Scientist: An arginine on a strand, with a lysine in the loop beside it, marks the site on the transcriptional regulator MraZ that this minibinder faces.

The target sequence is MADLELTNGMQDAAAPVMPDMTGLSDEDRALIEKYSHTFTGTFAHTLDSKGRMVIPLAFRDMLGKTFTVAPEFDFKSIAVYPELAYVHMRESHDKALQETGNPERKKYLQWLDAYTFRAQECDGQGRVLLPARLRQIILGEDKDVDIMGAGDHLRIAVRVKCEDQLMDFIANIDSVLANM

The starting binder is NKKKKKKLKKLLKKLIKVLKKILKLVKQGKTGYGEVFQEIADISEKIMKASDDDEIDDLNADIQQLQDAIQQRNPAAIIALAKRIIKLAKKIAQ

Backbone model:
């Protein structure tokens, strides 16, 4: 039975193919390095019977050994943060609360914190157990999810809802572009 | 259940055949994985519906990693994962 450390063989086999860096300027090397730490792409996964989800191998190094599972800001999808990204996100809320004293933000943060689960790890097969309460609230009975790169973190959402959201975004793309 | 176990064994044997196809494609340096990827996805879905035993959960975790490796066009990962899945599938089918 594989354990957390025994994925080393799979990690070696799954090591990303880096572009040929020979002949690139220092500026181009820096840009490639910057974006090699950005979460991009979408993977279709299915939760197992215990509510565990495989973290795509492409994301594991960037995510780190321990990470935080939390609601996204609107509680309609699940976020998985590298620890540094989580603390930056959480600090930005604290700073905004200190600046405004907004009672709705204070109330929001109480619920965000209550459903944030720190110090999560993958098991030997790269699975994380999504906290049961968070699954029930956000995923309901659906086990088919999309795991999406969202820049500094991963976003997990019910696949059919992701498709609906994408179609809505595309249907309104002209308005979105006009407001950029 | 005897009926579920027989259905699962059939699915596992089919999975092994498809995995041998992807191994052959990768070892030949070919890159057209689309048909085999869809076959793996279809079989994986049926296996997940047929059983929720711990060893099937472990198998499905490896299958999902293989599908990711195919999508990422990572031949080393495809070979390693396909071989591991074949070994596990044979063990379960016994």
């Amino acid at each position: 039975m594989a354990d957390l450390e025994l994925t080393n063989g799979m990690q070696d086999a799954a090591a990303p193919v880096m572009p040929d860096m020979t002949g690139l300027s220092d500026e181009d090397r820096a840009l490639i390095e910057k974006y090699s730490h950005t979460f991009t792409g979408t993977f279709a996964h299915t939760l197992d019977s215990k509510g565990r989800m495989v973290i795509p191998l492409a994301f594991r190094d960037m995510l780190g050994k321990t990470f935080t599972v939390a609601p996204e800001f609107d509680f309609k999808s699940i976020a998985v943060y590298p620890e540094l990204a989580y603390v930056h996100m959480r600090e930005s809320h604290d700073k905004a609360l200190q600046e405004t004293g907004n009672p709705e933000r204070k109330k929001y943060l109480q619920w965000l914190d209550a459903y944030t689960f720190r110090a999560q790890e993958c098991d030997g097969q790269g699975r994380v157990l999504l906290p049961a309460r968070l699954r029930q609230i956000i995923l309901g009975e659906d086990k088919d999810v999309d795991i999406m790169g969202a820049g500094d973190h991963l976003r997990i959402a019910v696949r059919v809802k992701c498709e609906d959201q994408l179609m809505d975004f595309i249907a309104n793309i002209d308005s979105v572009l006009a407001n950029m | 259940n005897k009926k579920k176990k027989k259905k699962l064994k059939k699915l596992l044997k089919k999975l092994i055949k498809v995995l041998k196809k992807i191994l052959k494609l990768v070892k030949q340096g070919k890159t057209g994985y689309g048909e085999v990827f869809q076959e793996i996805a279809d079989i994986s879905e049926k296996i997940m519906k047929a059983s929720d035993d711990d060893e099937i959960d472990d198998l499905n975790a490896d299958i999902q990693q293989l599908q990711d490796a195919i999508q990422q066009r990572n031949p080393a990962a495809i070979i390693a994962l396909a071989k591991r899945i074949i070994k596990l599938a044979k063990k379960i089918a016994q």

How do they meet?

Colleague: Structures and outcomes here are all computed, so any statement about binding is a prediction from a modeled interface. The binder's helix 3 runs past that arginine, the target's Arg52, and across neighboring strands, while helix 4 lies against the target's Met10. Each candidate alters the binder and is compared with the parent, the best design so far.

Scientist: What comes of aspartate 57 to glutamate with alanine 76 to lysine?

Colleague: Predicted affinity increases, and this becomes the parent. Glu57, on helix 3, keeps the salt bridges to the target's Lys50 and Arg52 despite the nearby like charge of Asp48. It adds a hydrogen bond to the target's Ser49 backbone, plausibly through longer reach. Lys76, on helix 4, touches target Ala13 as alanine did. Neither substitution can be credited alone.

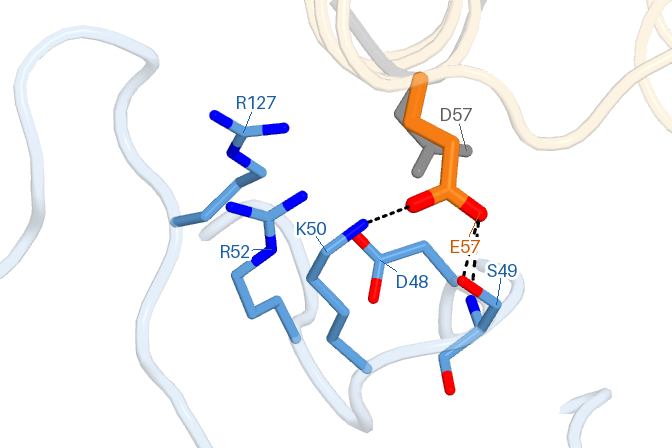
Aspartate 57 to glutamate near target Ser49, Lys50 and Arg52, with the old side chain gray, the new orange and the target blue. Each close-up shows one of several predicted models, with close polar atoms joined by dashes; only those that persist from model to model count as bonds in the text.

Scientist: And glutamate 57 to phenylalanine, glutamine 72 to lysine and lysine 76 to phenylalanine?

Colleague: That candidate comes out far behind in the prediction. It has no reliable placement, so its contacts are unknown. Phenylalanine cannot form Glu57's salt bridges, a likely cost, though replacing Gln72, which rests on the target's Phe43, may also matter.

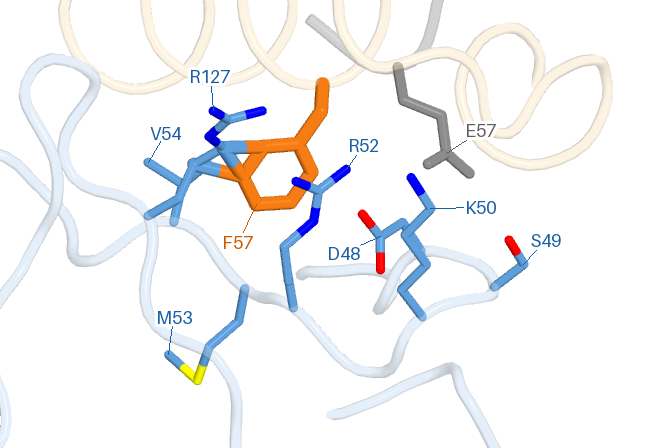
Glutamate 57 to phenylalanine, with target Asp48, Lys50 and Arg52.

Scientist: How about aspartate 54 to tyrosine, glutamate 57 to lysine and alanine 80 to valine?

Colleague: Predicted affinity decreases sharply, and the binding arrangement is again uncertain. Both acids that paired with the target's Lys50 are gone, and Lys57 would bring positive charge toward it and Arg52. Repulsion is a reasonable inference, with Val80's share unknown.

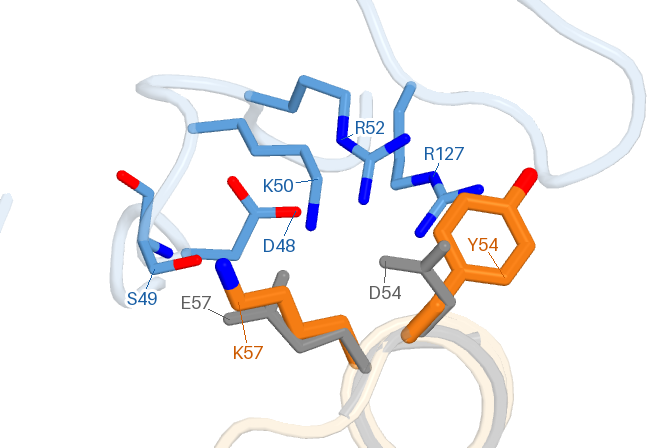
Glutamate 57 to lysine and aspartate 54 to tyrosine, overlaid on the parent's pose near target Lys50 and Arg52.

Scientist: What about glutamate 45 to tyrosine, glutamine 65 to leucine and leucine 88 to arginine?

Colleague: They are expected to enhance affinity, and all carry forward into the new parent. Gln65, on helix 3, hydrogen-bonded to the target's Arg60 and Gln125 backbone. Leucine gives that up to nestle against target Val54, Pro56 and Leu57, a nonpolar patch that suits it. On helix 4, Arg88 gains a salt bridge to target Asp3 and a hydrogen bond to Gln125, where leucine had no lasting contact. Position 45 stays clear of the target.

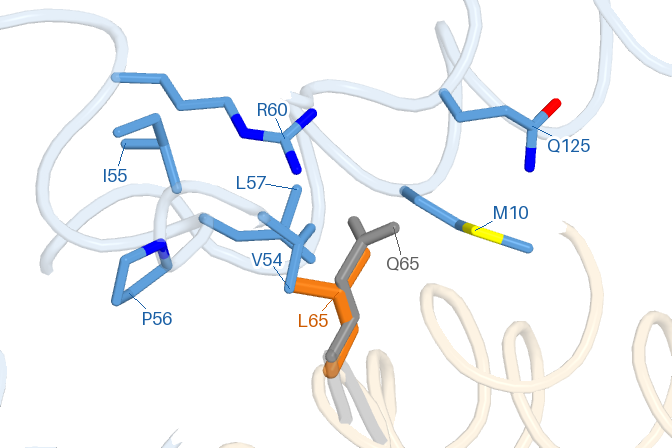
Glutamine 65 to leucine, with target Val54, Pro56, Leu57 and Arg60.

Scientist: Where do methionine 48 to lysine, aspartate 54 to threonine and alanine 77 to isoleucine land?

Colleague: Behind the parent in the prediction. Ile77, on helix 4, packs against the target's Met10, Ala13, Ala14 and Leu57, where alanine only grazed Ala13. Lys48 trades packing on target Thr46 for a hydrogen bond. But Thr54 loses the salt bridge to target Lys50, and the binder's Leu65 and Arg84 lose some packing, which may outweigh the gains.

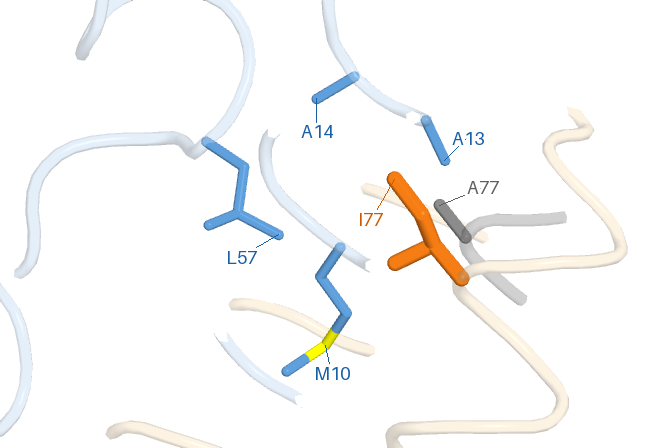
Alanine 77 to isoleucine, with target Met10, Ala13, Ala14 and Leu57.

Scientist: Suppose we take glutamate 57 to glutamine, leucine 65 to glutamine and glutamine 72 to serine?

Colleague: Predicted affinity decreases. Gln57 hydrogen-bonds to the target's Ser49 and Arg52 but, being neutral, forms no salt bridges. Gln65 recovers its polar contacts at the expense of the nonpolar patch, and short Ser72 hardly reaches target Phe43. Any of these could contribute.

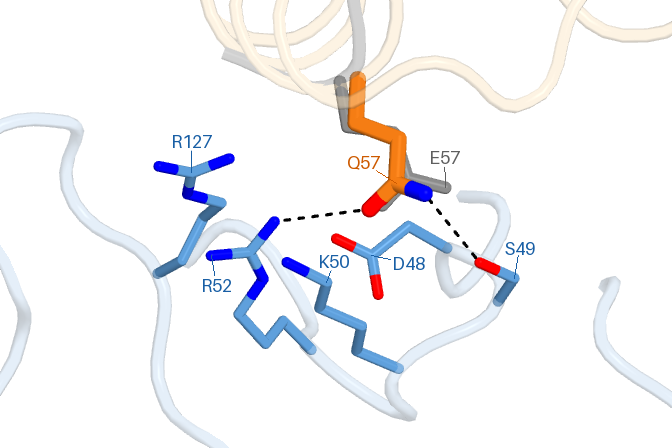
Glutamate 57 to glutamine, with target Ser49, Lys50 and Arg52.

Scientist: What do aspartate 52 to proline and leucine 81 to valine do?

Colleague: The pair is expected to reduce affinity. Val81 still touches the target's Met10, but Pro52, in the loop before helix 3, loses aspartate's contact with target Ser49. The binder's Met48 also leaves target Thr46, and Glu57 loses target Arg52. Proline's rigid backbone may unsettle this end of the interface.

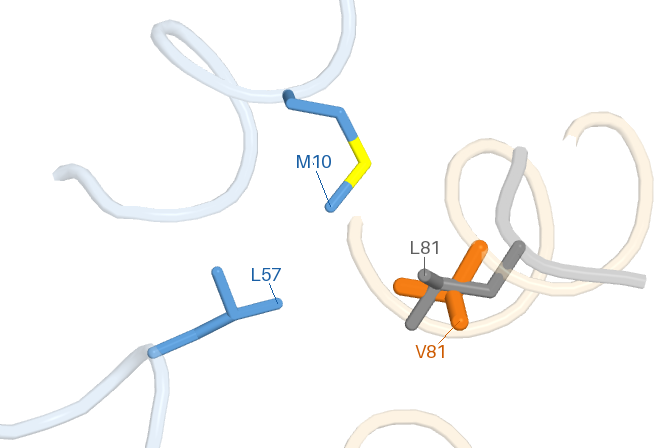
Leucine 81 to valine, with target Met10 and Leu57.

Scientist: And aspartate 68 to leucine, asparagine 74 to lysine and alanine 77 to lysine?

Colleague: This one falls far behind in the prediction, with no dependable pose. In the parent, Asp68 on helix 3 packs on the target's Phe43 and hydrogen-bonds to His45, while Asn74, in a loop, bonds to the target's Ala13 backbone. Leucine's side chain cannot hydrogen-bond, and Lys77 would put charge near nonpolar surface. Those are possible causes only.

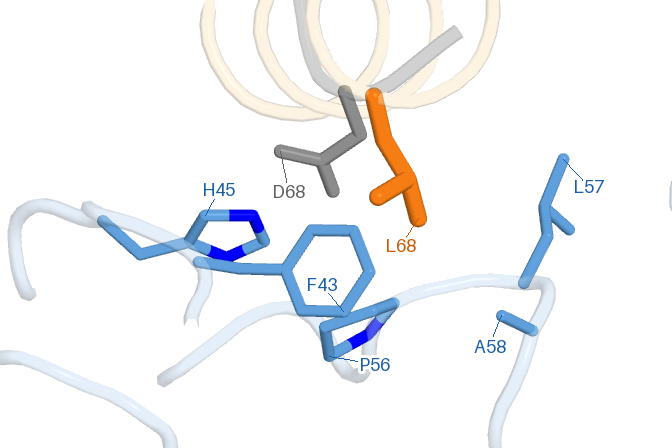
Aspartate 68 to leucine, superimposed on the parent's pose near target Phe43 and His45.

Scientist: How do glutamate 57 to tyrosine, asparagine 74 to tryptophan and leucine 81 to methionine fare?

Colleague: Predicted affinity decreases greatly. Tyr57 lies against the target's Asp48 and Ser49 without glutamate's salt bridges or hydrogen bonds. Trp74 exchanges its backbone bond for packing on target Pro16, Leu57 and Ala58, and Met81 moves from target Met10 to Leu57. Aromatic bulk seems a poor replacement for these polar contacts.

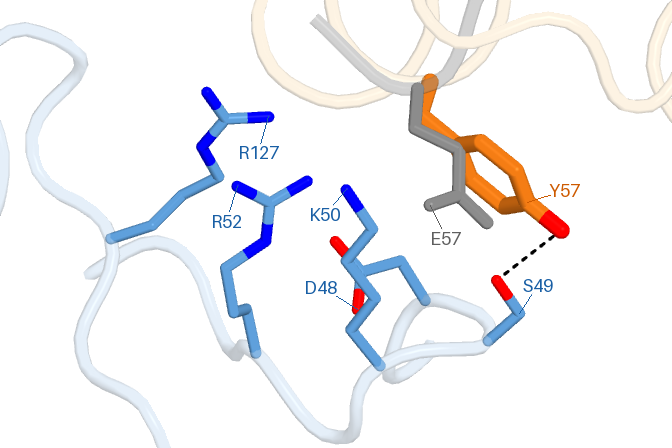
Glutamate 57 to tyrosine, with target Asp48, Ser49, Lys50 and Arg52.

Scientist: What about alanine 61 to glycine, alanine 80 to valine and arginine 88 to leucine?

Colleague: They are expected to reduce affinity. Ala61's methyl group sat against the target's Val54 and Arg127, whereas glycine only brushes Val54 and may loosen helix 3. Leu88 gives up target Asp3 and Gln125, and Glu57 again loses target Arg52. Val80 simply keeps alanine's contact with target Met10.

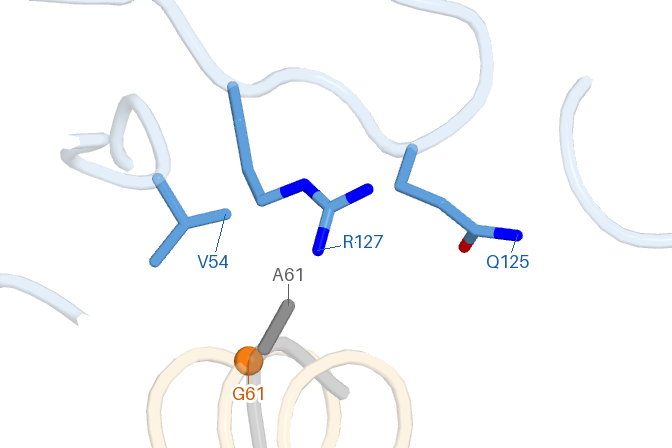
Alanine 61 to glycine, with target Val54, Gln125 and Arg127.

Scientist: And leucine 65 to proline with lysine 76 to histidine?

Colleague: The candidate comes out far behind in the prediction. The binder shifts, Pro65 retains only Val54 of the target's nonpolar patch, and Gln64 loses its bond to the target's Thr46 backbone. Proline lacks the amide hydrogen a helix needs, so distortion is plausible. His76 makes no lasting contact, though lysine made little.

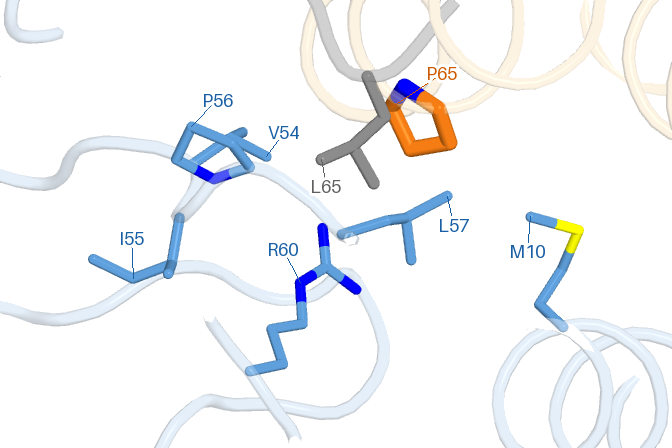
Leucine 65 to proline, with target Val54, Pro56 and Leu57.

Scientist: What happens with glutamine 64 to leucine and leucine 65 to methionine?

Colleague: Predicted affinity decreases. Leu64 still packs on the target's His45 and Val54 but cannot make glutamine's hydrogen bond to the Thr46 backbone. Met65 keeps target Leu57 while losing Val54 and Pro56, suggesting that shape matters there as well as hydrophobicity.

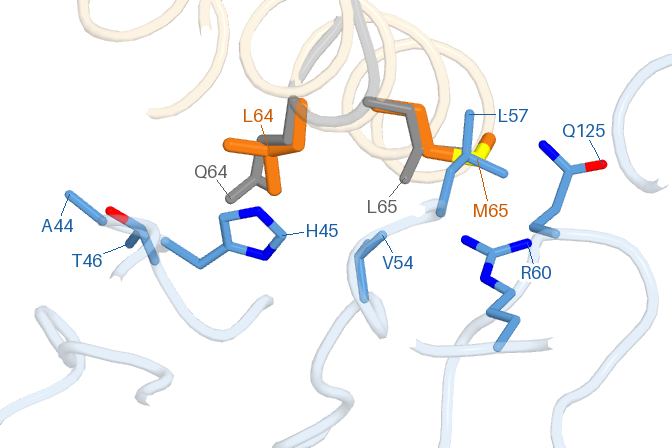
Glutamine 64 to leucine and leucine 65 to methionine, with target His45, Thr46, Val54 and Leu57.

Scientist: How about aspartate 52 to proline, aspartate 54 to glutamate and arginine 84 to alanine?

Colleague: These come out behind in the prediction. Glu54 preserves the salt bridge to the target's Lys50, but Glu57 loses its bridges. Ala84, on helix 4, keeps target Leu6 and loses Met10. Both Pro52 candidates also part Met48 from target Thr46, which casts suspicion on the proline without isolating it.

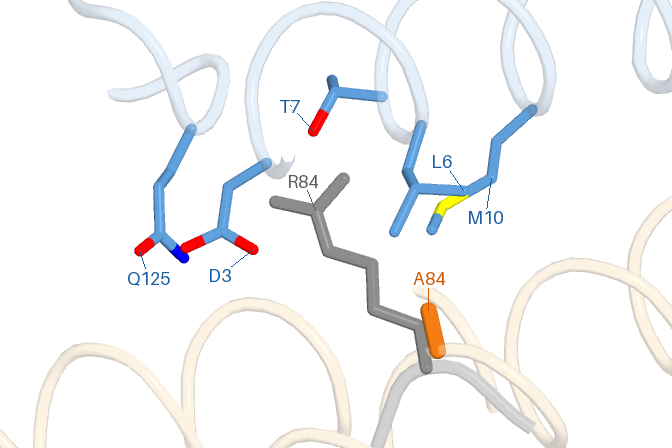
Arginine 84 to alanine, with target Leu6 and Met10.

Scientist: And isoleucine 63 to alanine with arginine 84 to lysine?

Colleague: Predicted affinity is about the same, so the parent stays. Position 63, on helix 3, has no regular target contact either way. Lys84 packs on the target's Leu6 and Met10 as arginine did, probably because both have long hydrocarbon stems.

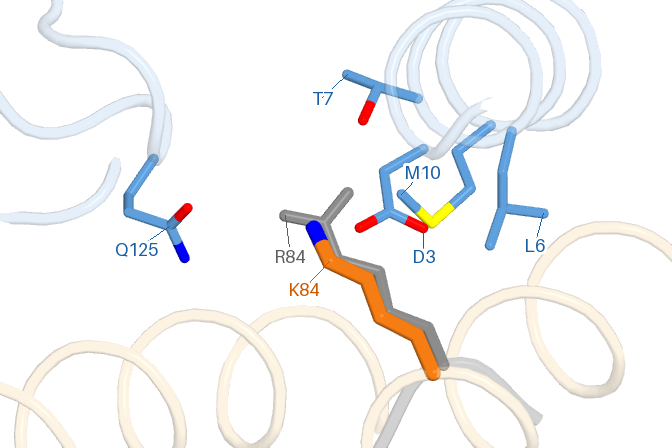
Arginine 84 to lysine, with target Leu6 and Met10.

Scientist: What of isoleucine 43 to leucine with isoleucine 63 to alanine?

Colleague: The prediction is essentially level, and neither is kept. Position 43, on helix 2, and position 63 both stay off the target. Arg88's salt bridge to target Asp3 disappears, for no evident reason, so that bridge may be dispensable.

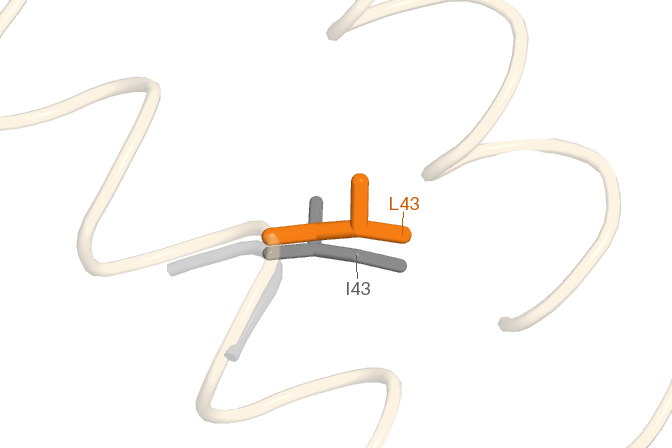
Isoleucine 43 to leucine, with no target residue near enough to show.

Scientist: Which design is best overall?

Colleague: The one carrying Tyr45, Glu57, Leu65, Lys76 and Arg88. It comes out far ahead of the start in the prediction, with a confidently modeled interface.

Its sequence is NKKKKKKLKKLLKKLIKVLKKILKLVKQGKTGYGEVFQEIADISYKIMKASDDDEIEDLNADIQLLQDAIQQRNPKAIIALAKRIIKRAKKIAQ

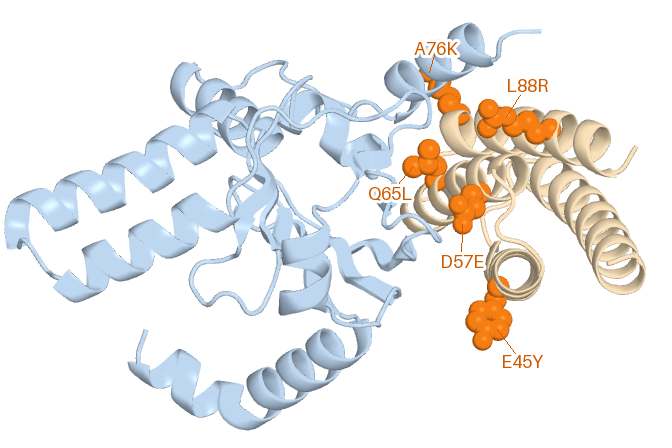
The whole complex, with the target pale blue, the binder pale orange and the substituted side chains as orange spheres.

Scientist: So what does this target want from a binder?

Colleague: Substitutions came in groups, so single positions are judged by inference. The predictions favor a helix 3 with acids at 54, 57 and 58, facing the target's Lys50, Arg52 and Arg127. They favor alanine at 61 and leucine at 65 against the target's Val54 region, with hydrogen-bonding Gln64 and Asp68 along its Thr46 and His45, and Gln72 on its Phe43. On helix 4, the favored arrangement has Leu81 and a long side chain at 84 covering target Met10, with Arg88 reaching target Gln125. They disfavor neutral, aromatic or positive residues at 57, proline at 52 or 65, and giving up polar contacts for extra nonpolar bulk.